# Shaping a nanobody against a DUF1840 protein

The target was a DUF1840 domain-containing protein from Gammaproteobacteria.

Target sequence: MLVTFKTKYYSEITLFGHIATHLLNIMGHSGTVPGAFRPEELPAALQKLMIAVDDKTNMTTDTTIDDDNDDEHDVSLRSRALPVIALLQSAIDANVNVMWE

The site was largely helical. Target Met50, Ile51, Leu82 and Ile85 offered nonpolar surface, as did Pro43 and Ile92, alongside polar Gln47 and Gln89, basic Arg78, and acidic Asp54, Asp55 and Asp93. The nanobody met it with all three binding loops, CDR1 to CDR3.

Starting nanobody: QLQLVESGGGLVQPGGSLRLSCEASGFSISLYPMGWYRQAPGKQRELVAYIYIDGRAKYADSVKGRFTISRDNAKNTVYLQMNSLRPEDTAIYYCAKLLYIGGRMSADYWGKGTPVTVSS

Predicted structure:
Amino acid sequence: MLVTFKTKYYSEITLFGHIATHLLNIMGHSGTVPGAFRPEELPAALQKLMIAVDDKTNMTTDTTIDDDNDDEHDVSLRSRALPVIALLQSAIDANVNVMWE
Amino acid sequence: QLQLVESGGGLVQPGGSLRLSCEASGFSISLYPMGWYRQAPGKQRELVAYIYIDGRAKYADSVKGRFTISRDNAKNTVYLQMNSLRPEDTAIYYCAKLLYIGGRMSADYWGKGTPVTVSS
């Protein structure tokens, strides 16, 4: 199943459904599809996502950049979250909602 | 039309304290993480502290325990309390509106800066 995140002034982001649900859970949403965040909900949702990826980048065990170590899950989370973070930031700036379906 | 105006810089002796202020206009700081950068002569600008919308703060190791960032959303103002100042804290201090790019907190918009000098 594919889930597509949309907002008025930014390119759509399509993810596999289990990835999208995971990111939505991090943001404090149940992950039901379809769904939406109103503009006033976006700052808190974005902060939760930023904390999740920022805290992982502060770990002292990062021994390599761009390779296949055992912590690849944390790098993969950041890689998949970054486009959604950019979309949320655009929506906050424009004061518009974010939806997914 | 976005503006960030820093104030409170000046000359202070080692061990002294300063409180920097940053008044924002053209946007609400309640929607964004905010931060303080500094740039010493001949060095690159570095992030020294930032604060999330809920008040959670992060600090560079060089200032942890000495500096405190805070926000007053009602006044649209961010503060940096600097205690136990050292000569190596001498820099121009910049307030910034932040965003998350490339896996790290980055400045979206900068103030003009306020100079801080720590010397005998």

All structures and binding outcomes here were computational estimates, and none was measured.

## 1. Pro33→Glu

With Pro33→Glu in CDR1, predicted affinity fell sharply. Proline had only grazed target Met50, and the variant could not be placed reliably. A charge beside that nonpolar side chain may have been costly, as may the loss of proline's rigidity.

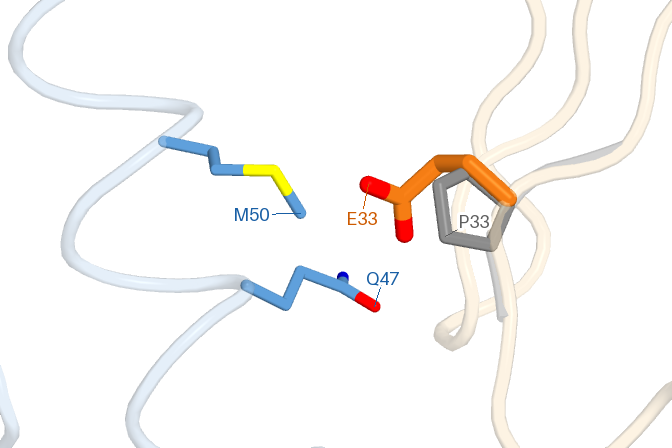
Pro33→Glu overlaid on the earlier pose, with the old side chain gray, the new one orange, and target Gln47 and Met50 blue. Throughout, dashed lines are the polar contacts of just the one model drawn; the text counts only contacts that most of the models share.

## 2. Tyr100→Leu

Tyr100→Leu in CDR3 scored far below the start. Tyrosine had lain against target Met50, Val53, Asp54, Leu82 and Ile85. No dependable pose emerged, suggesting that this design relied on the ring's broad coverage.

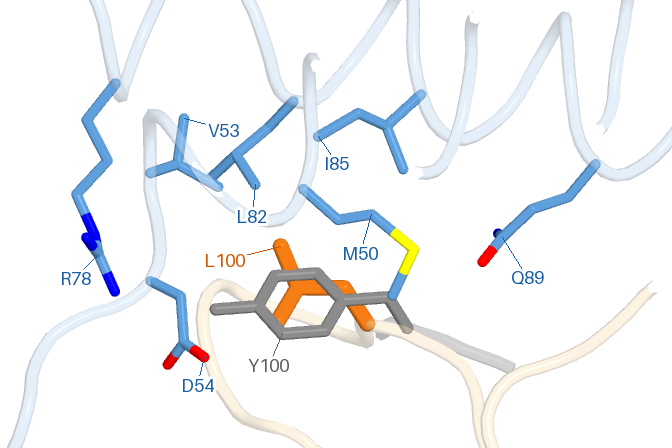
Tyr100→Leu among target Met50, Val53, Leu82 and Ile85.

## 3. Tyr32→Phe/Tyr52→Arg/Leu99→Asn

Tyr32→Phe/Tyr52→Arg/Leu99→Asn was predicted to be strongly deleterious. It removed the hydroxyl with which binder Tyr32 could hydrogen-bond to target Asp93, and the binder Tyr52 ring that rested on target Gln47 and Ile51. Binder Leu99 had made little contact. The pose was uncertain, and no single mutation could be blamed.

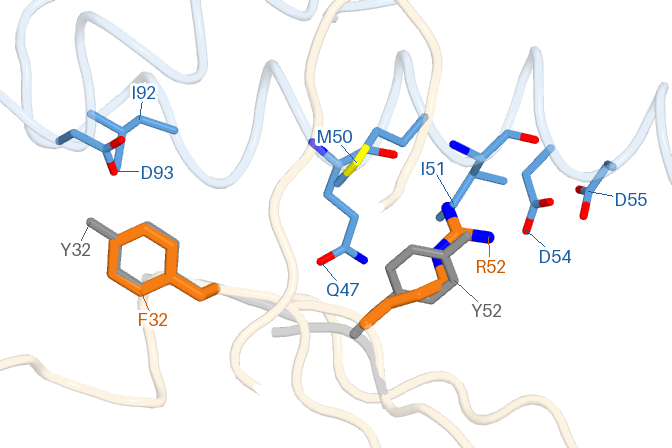
Tyr52→Arg and Tyr32→Phe overlaid on the earlier pose, with target Gln47, Ile51, Asp54 and Asp93.

## 4. Tyr52→Thr

After Tyr52→Thr in CDR2, the modelled interface deteriorated greatly. No convincing pose remained. Threonine was probably too short to cover target Gln47 and Ile51 or to reproduce tyrosine's hydrogen bond to target Asp54.

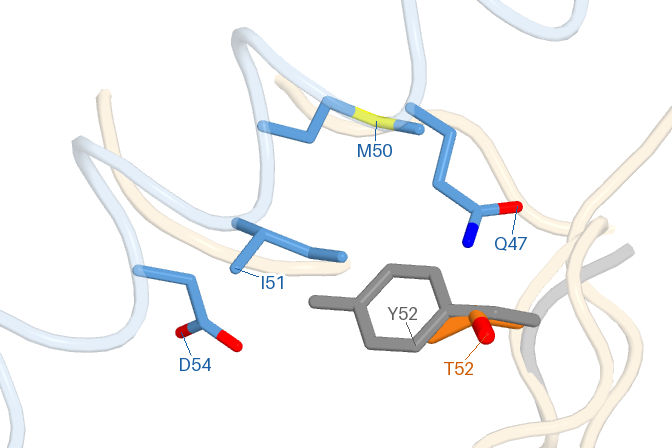
Tyr52→Thr overlaid on the earlier pose, with target Gln47, Ile51 and Asp54.

## 5. Tyr50→Arg

Tyr50→Arg in CDR2 scored far below the start. Tyrosine had hydrogen-bonded to target Asp54. Arginine could in principle pair with that acid, but the complex was not confidently modelled, so the ring's shape may have mattered more than charge.

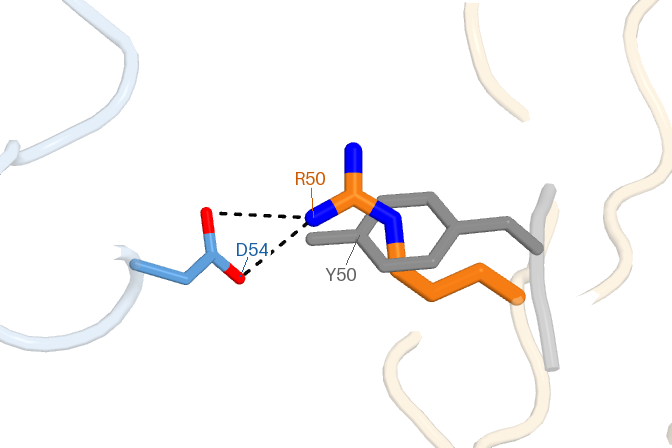
Tyr50→Arg beside target Asp54.

## 6. Asp54→Tyr/Arg56→Leu/Leu99→Thr

Predicted affinity fell steeply with the binder mutations Asp54→Tyr/Arg56→Leu/Leu99→Thr. The binder's own Asp54 had hydrogen-bonded to target Gln47 through both backbone and side chain, while its Arg56 leaned on target Ile51. Disturbing these CDR2 contacts may explain the unresolved pose, though the mutations were not separated.

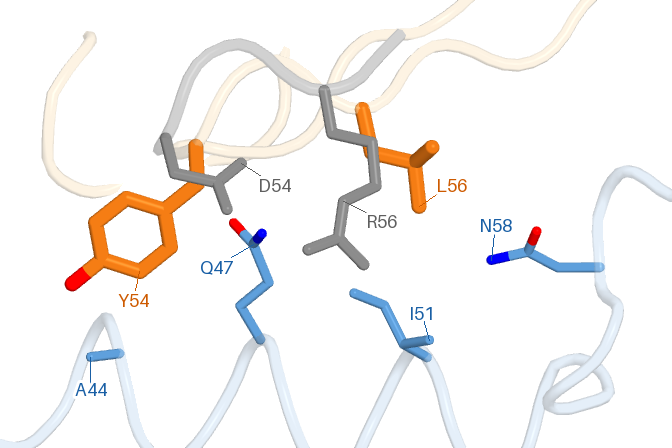
Asp54→Tyr and Arg56→Leu with target Gln47 and Ile51.

## 7. Leu31→Arg

With Leu31→Arg in CDR1, the modelled interface improved, giving a new best design so far. Leucine had hardly reached target Pro43 and Ile92. Arginine packed against both and hydrogen-bonded to the Ile92 backbone, a role suited to its long stem and polar tip. Elsewhere, binder Tyr52 gained contact with target Met50, and binder Tyr100 a hydrogen bond to target Arg78.

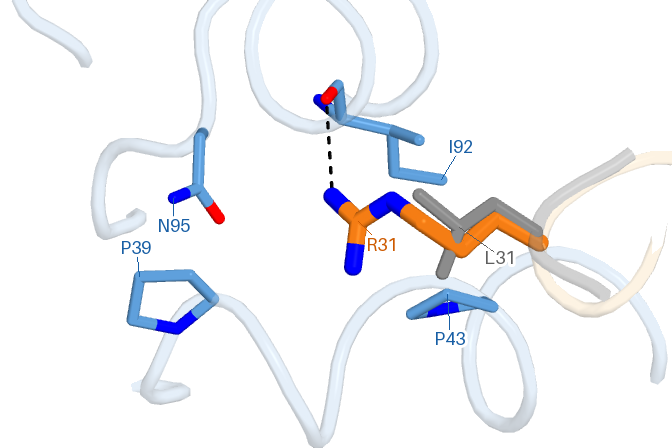
Leu31→Arg with target Pro43, Ile92 and Asn95.

## 8. Arg31→His

Arg31→His scored below the best design so far, so arginine stayed. Histidine still touched target Pro43 but lost both the packing and the hydrogen bond at target Ile92, probably for lack of reach.

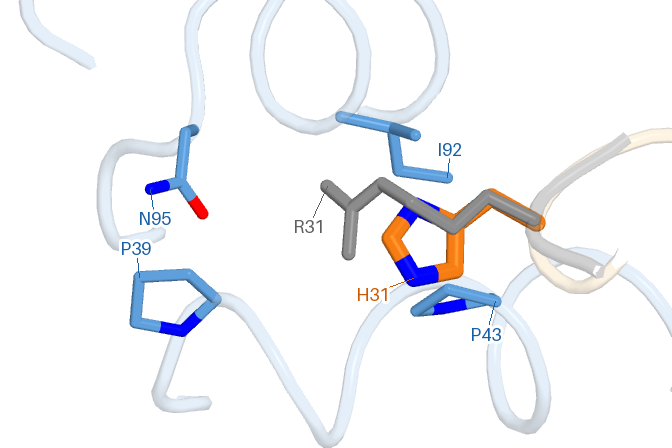
Arg31→His with target Pro43 and Ile92.

## 9. Tyr52→Phe/Ile53→Ala/Tyr100→Leu

The combination Tyr52→Phe/Ile53→Ala/Tyr100→Leu was predicted to be highly deleterious. It removed a hydroxyl at binder position 52, trimmed the side chain resting on target Pro43, and replaced the tyrosine bonded to target Arg78. Without a trustworthy pose, this step alone could not distinguish their effects.

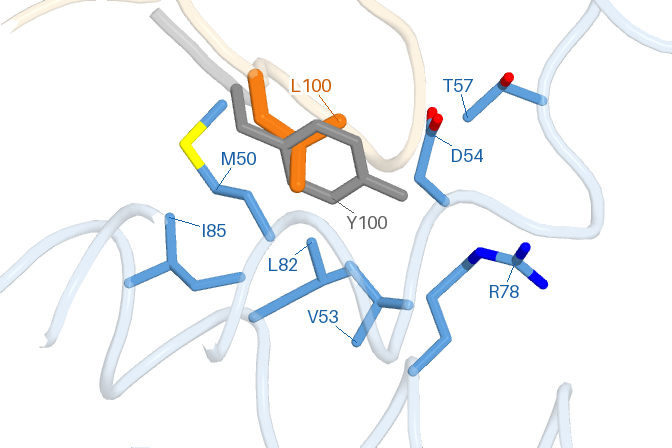
Tyr100→Leu with target Met50, Arg78, Leu82 and Ile85.

## 10. Tyr100→Leu

With Tyr100→Leu alone, predicted affinity rose, and the mutation was kept. Leucine retained contact with target Ile85 and a backbone hydrogen bond to target Gln89 but gave up tyrosine's other contacts. Binder Leu99 and Met105 settled against target Gln89 and Met50, respectively, perhaps compensating.

Only binder Arg31 distinguished this variant from that of step 2, so a firmer CDR1 anchor may have made the ring dispensable. The result also implicated Tyr52→Phe, Ile53→Ala or both in step 9.

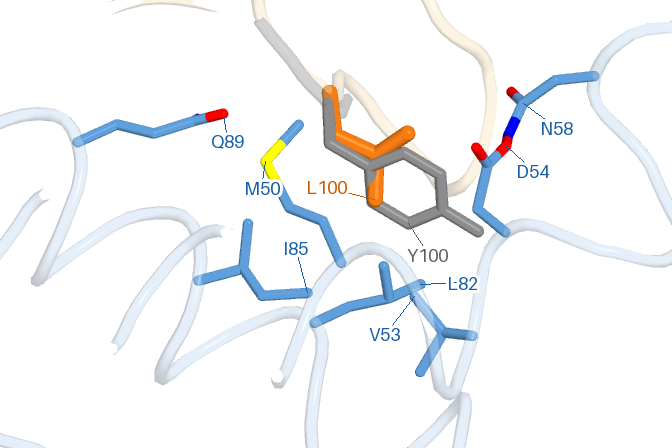
Tyr100→Leu with target Met50, Ile85 and Gln89.

## 11. Arg31→Leu/Leu99→Glu/Met105→Trp

The modelled interface deteriorated severely with Arg31→Leu/Leu99→Glu/Met105→Trp, and no reliable pose was found. This restored the binder's Leu31 and Leu100 pairing from step 2. Glutamate might also have been repelled by target Asp93, and tryptophan might have crowded target Met50 and Asn58.

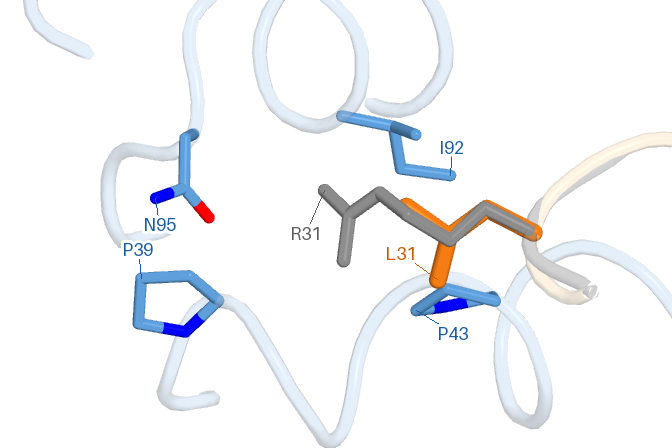
Arg31→Leu overlaid on the earlier pose, with target Pro43 and Ile92.

## 12. Arg31→Met

Arg31→Met scored far below the best design so far. Methionine preserved packing against target Pro43 and Ile92 but could not donate a hydrogen bond to the Ile92 backbone. Together with the leucine and histidine results, this suggested a need for both length and a polar tip.

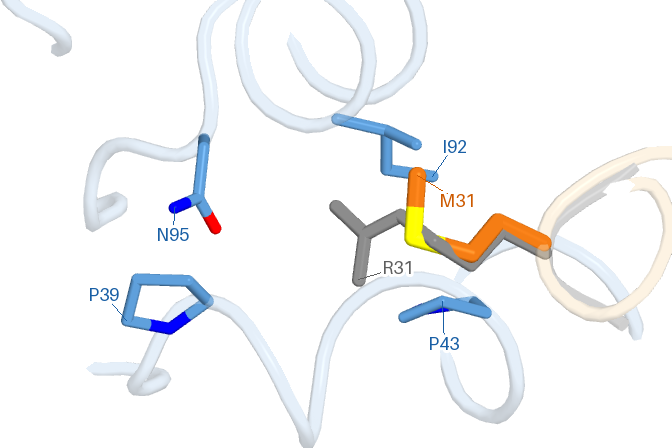
Arg31→Met with target Pro43, Ile92 and Asn95.

## 13. Pro33→Gly/Arg56→Tyr/Tyr59→Trp

Under Pro33→Gly/Arg56→Tyr/Tyr59→Trp, predicted affinity fell a long way. Binder Arg56 had rested on target Ile51, while the other two residues only skimmed the target. Glycine may have loosened CDR1, or the larger rings may have fitted poorly, but the uncertain pose left the cause open.

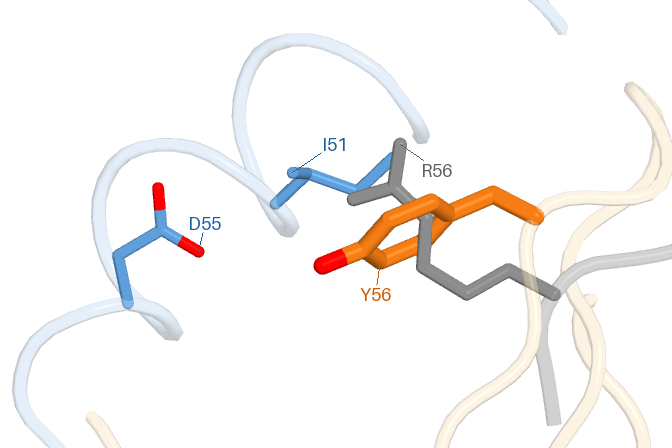
Arg56→Tyr with target Ile51 and Asp55.

## 14. Lys58→Arg/Leu99→Arg/Met105→Phe

Lys58→Arg/Leu99→Arg/Met105→Phe was predicted to be beneficial, and all three were carried forward. Where lysine had just brushed target Met59, binder Arg58 formed a salt bridge with target Asp54. Binder Arg99 kept leucine's contact with target Gln89 and added a salt bridge to target Asp93.

Like methionine, binder Phe105 lay against target Met50 and bonded through its backbone to target Asn58. Binder Pro33 and Tyr52 also closed onto Met50. Both charge pairing and tighter packing plausibly helped, but no mutation could be credited individually.

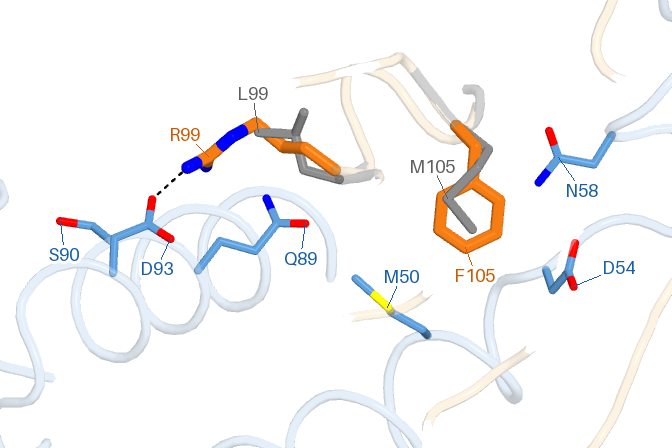
Met105→Phe and Leu99→Arg with target Met50, Asn58, Gln89 and Asp93.

## 15. Pro33→Val

Pro33→Val was predicted to be neutral and was not adopted. Valine touched target Met50 more lightly, and binder Phe105 lost its backbone bond to target Asn58. A small nonpolar residue seemed tolerable where glutamate had not been.

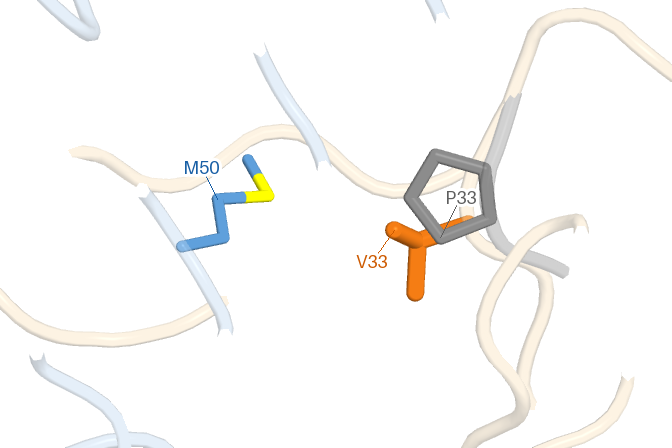
Pro33→Val beside target Met50.

## 16. Leu100→Ile

With Leu100→Ile, the modelled interface deteriorated. Both isomers contacted target Met50 and Ile85 and made the backbone bond to target Gln89. However, binder Lys97 and Arg99 lost their salt bridges to target Asp93. Isoleucine branches closer to the backbone, which may have shifted CDR3.

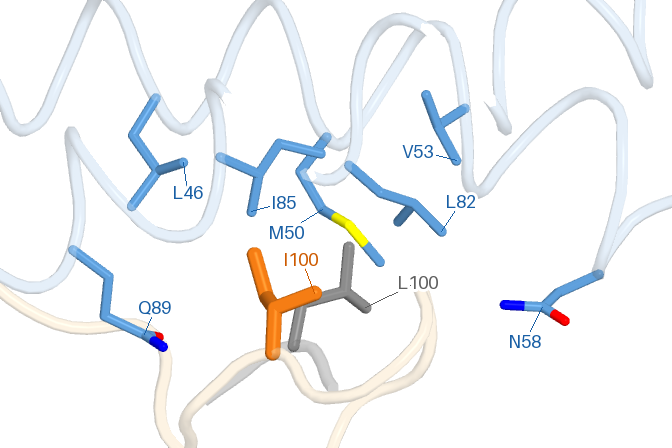
Leu100→Ile with target Met50, Ile85 and Gln89.

## 17. Gly103→Tyr

Gly103→Tyr in CDR3 scored about level with the best design so far, and glycine stayed. Glycine's backbone bond to target Arg78 gave way to packing against target Val53, Thr57, Arg78 and Leu82, plus a hydrogen bond to the target Ser79 backbone. Binder Arg31 lost a bond to target Asn95, and binder Arg58 switched from target Asp54 to Asp55. Gains and losses apparently cancelled.

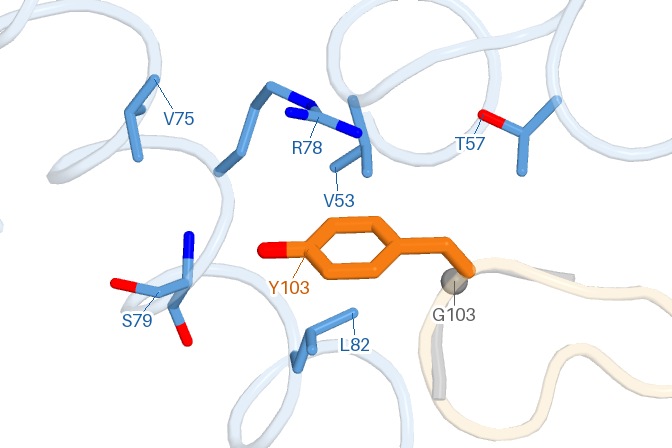
Gly103→Tyr with target Val53, Thr57, Arg78, Ser79 and Leu82.

## 18. Arg58→His/Arg99→Gln/Phe105→Tyr

Predicted affinity fell sharply with Arg58→His/Arg99→Gln/Phe105→Tyr. The arginines' salt bridges were replaced by hydrogen bonds to target Asp55 and Asp93. Binder Tyr105 gained contacts with target Met59 and Thr60, but the pose shifted: binder Pro33 and Tyr52 left target Met50, and binder Arg104 approached the like-charged target Arg78. Weaker charge pairing was one plausible cause among several.

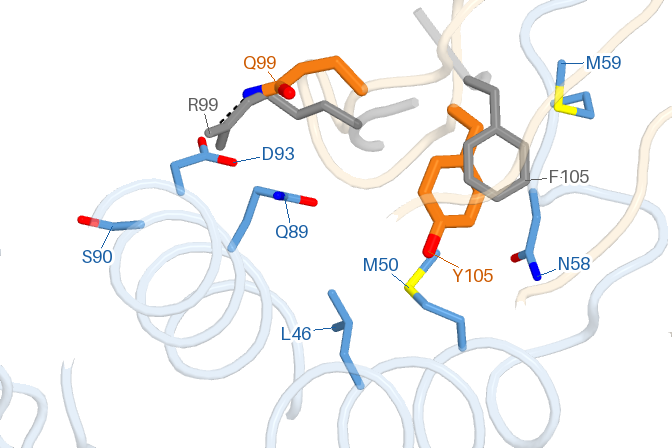
Phe105→Tyr and Arg99→Gln with target Met50, Met59, Gln89 and Asp93.

## 19. Gly103→Glu

Gly103→Glu was predicted to be strongly deleterious. Glutamate lay against target Arg78 without forming a salt bridge, and glycine's backbone bond disappeared. Binder Pro33 lost contact with target Met50, as did binder Leu47 and Tyr50 with target Met59. Since tyrosine had been tolerated, a poorly satisfied charge seemed a likelier cause than size.

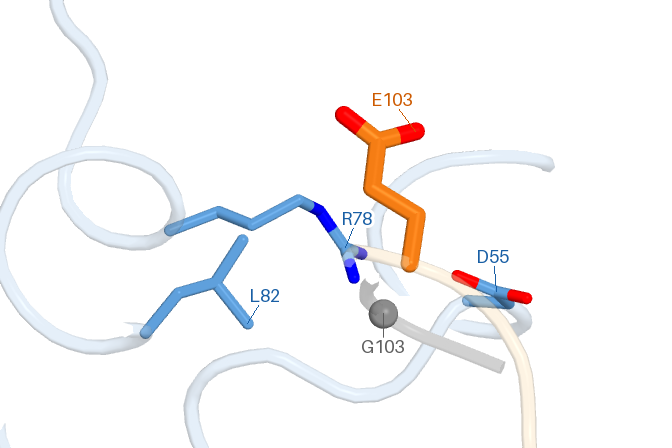
Gly103→Glu with target Asp55, Arg78 and Leu82.

## The final design

The best design overall came from step 14. It carried Leu31→Arg/Lys58→Arg/Leu99→Arg/Tyr100→Leu/Met105→Phe and scored far above the start, with a confidently predicted interface.

Final nanobody: QLQLVESGGGLVQPGGSLRLSCEASGFSISRYPMGWYRQAPGKQRELVAYIYIDGRARYADSVKGRFTISRDNAKNTVYLQMNSLRPEDTAIYYCAKLRLIGGRFSADYWGKGTPVTVSS

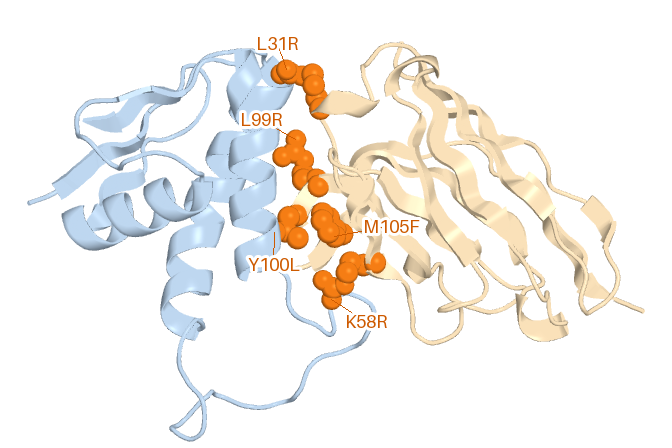
The final complex, with the target pale blue, the binder pale orange, and side chains that differ from the start as orange spheres.

## What this target wants from a binder

The predictions favored a long hydrogen-bond donor, arginine, at binder position 31, reaching target Pro43 and Ile92. They favored keeping binder Tyr50 and Tyr52 beside target Asp54, and preserving the CDR2 contacts with target Gln47. Arginines at binder positions 58 and 99, facing target Asp54 and Asp93, were favored as a set with binder Phe105 against target Met50. At binder position 100, leucine was preferred to isoleucine, and to tyrosine only once Arg31 was present.

The predictions argued against glutamate at binder positions 33 and 103, against removing the rings at 50 and 52, and against giving up either length or polarity at 31.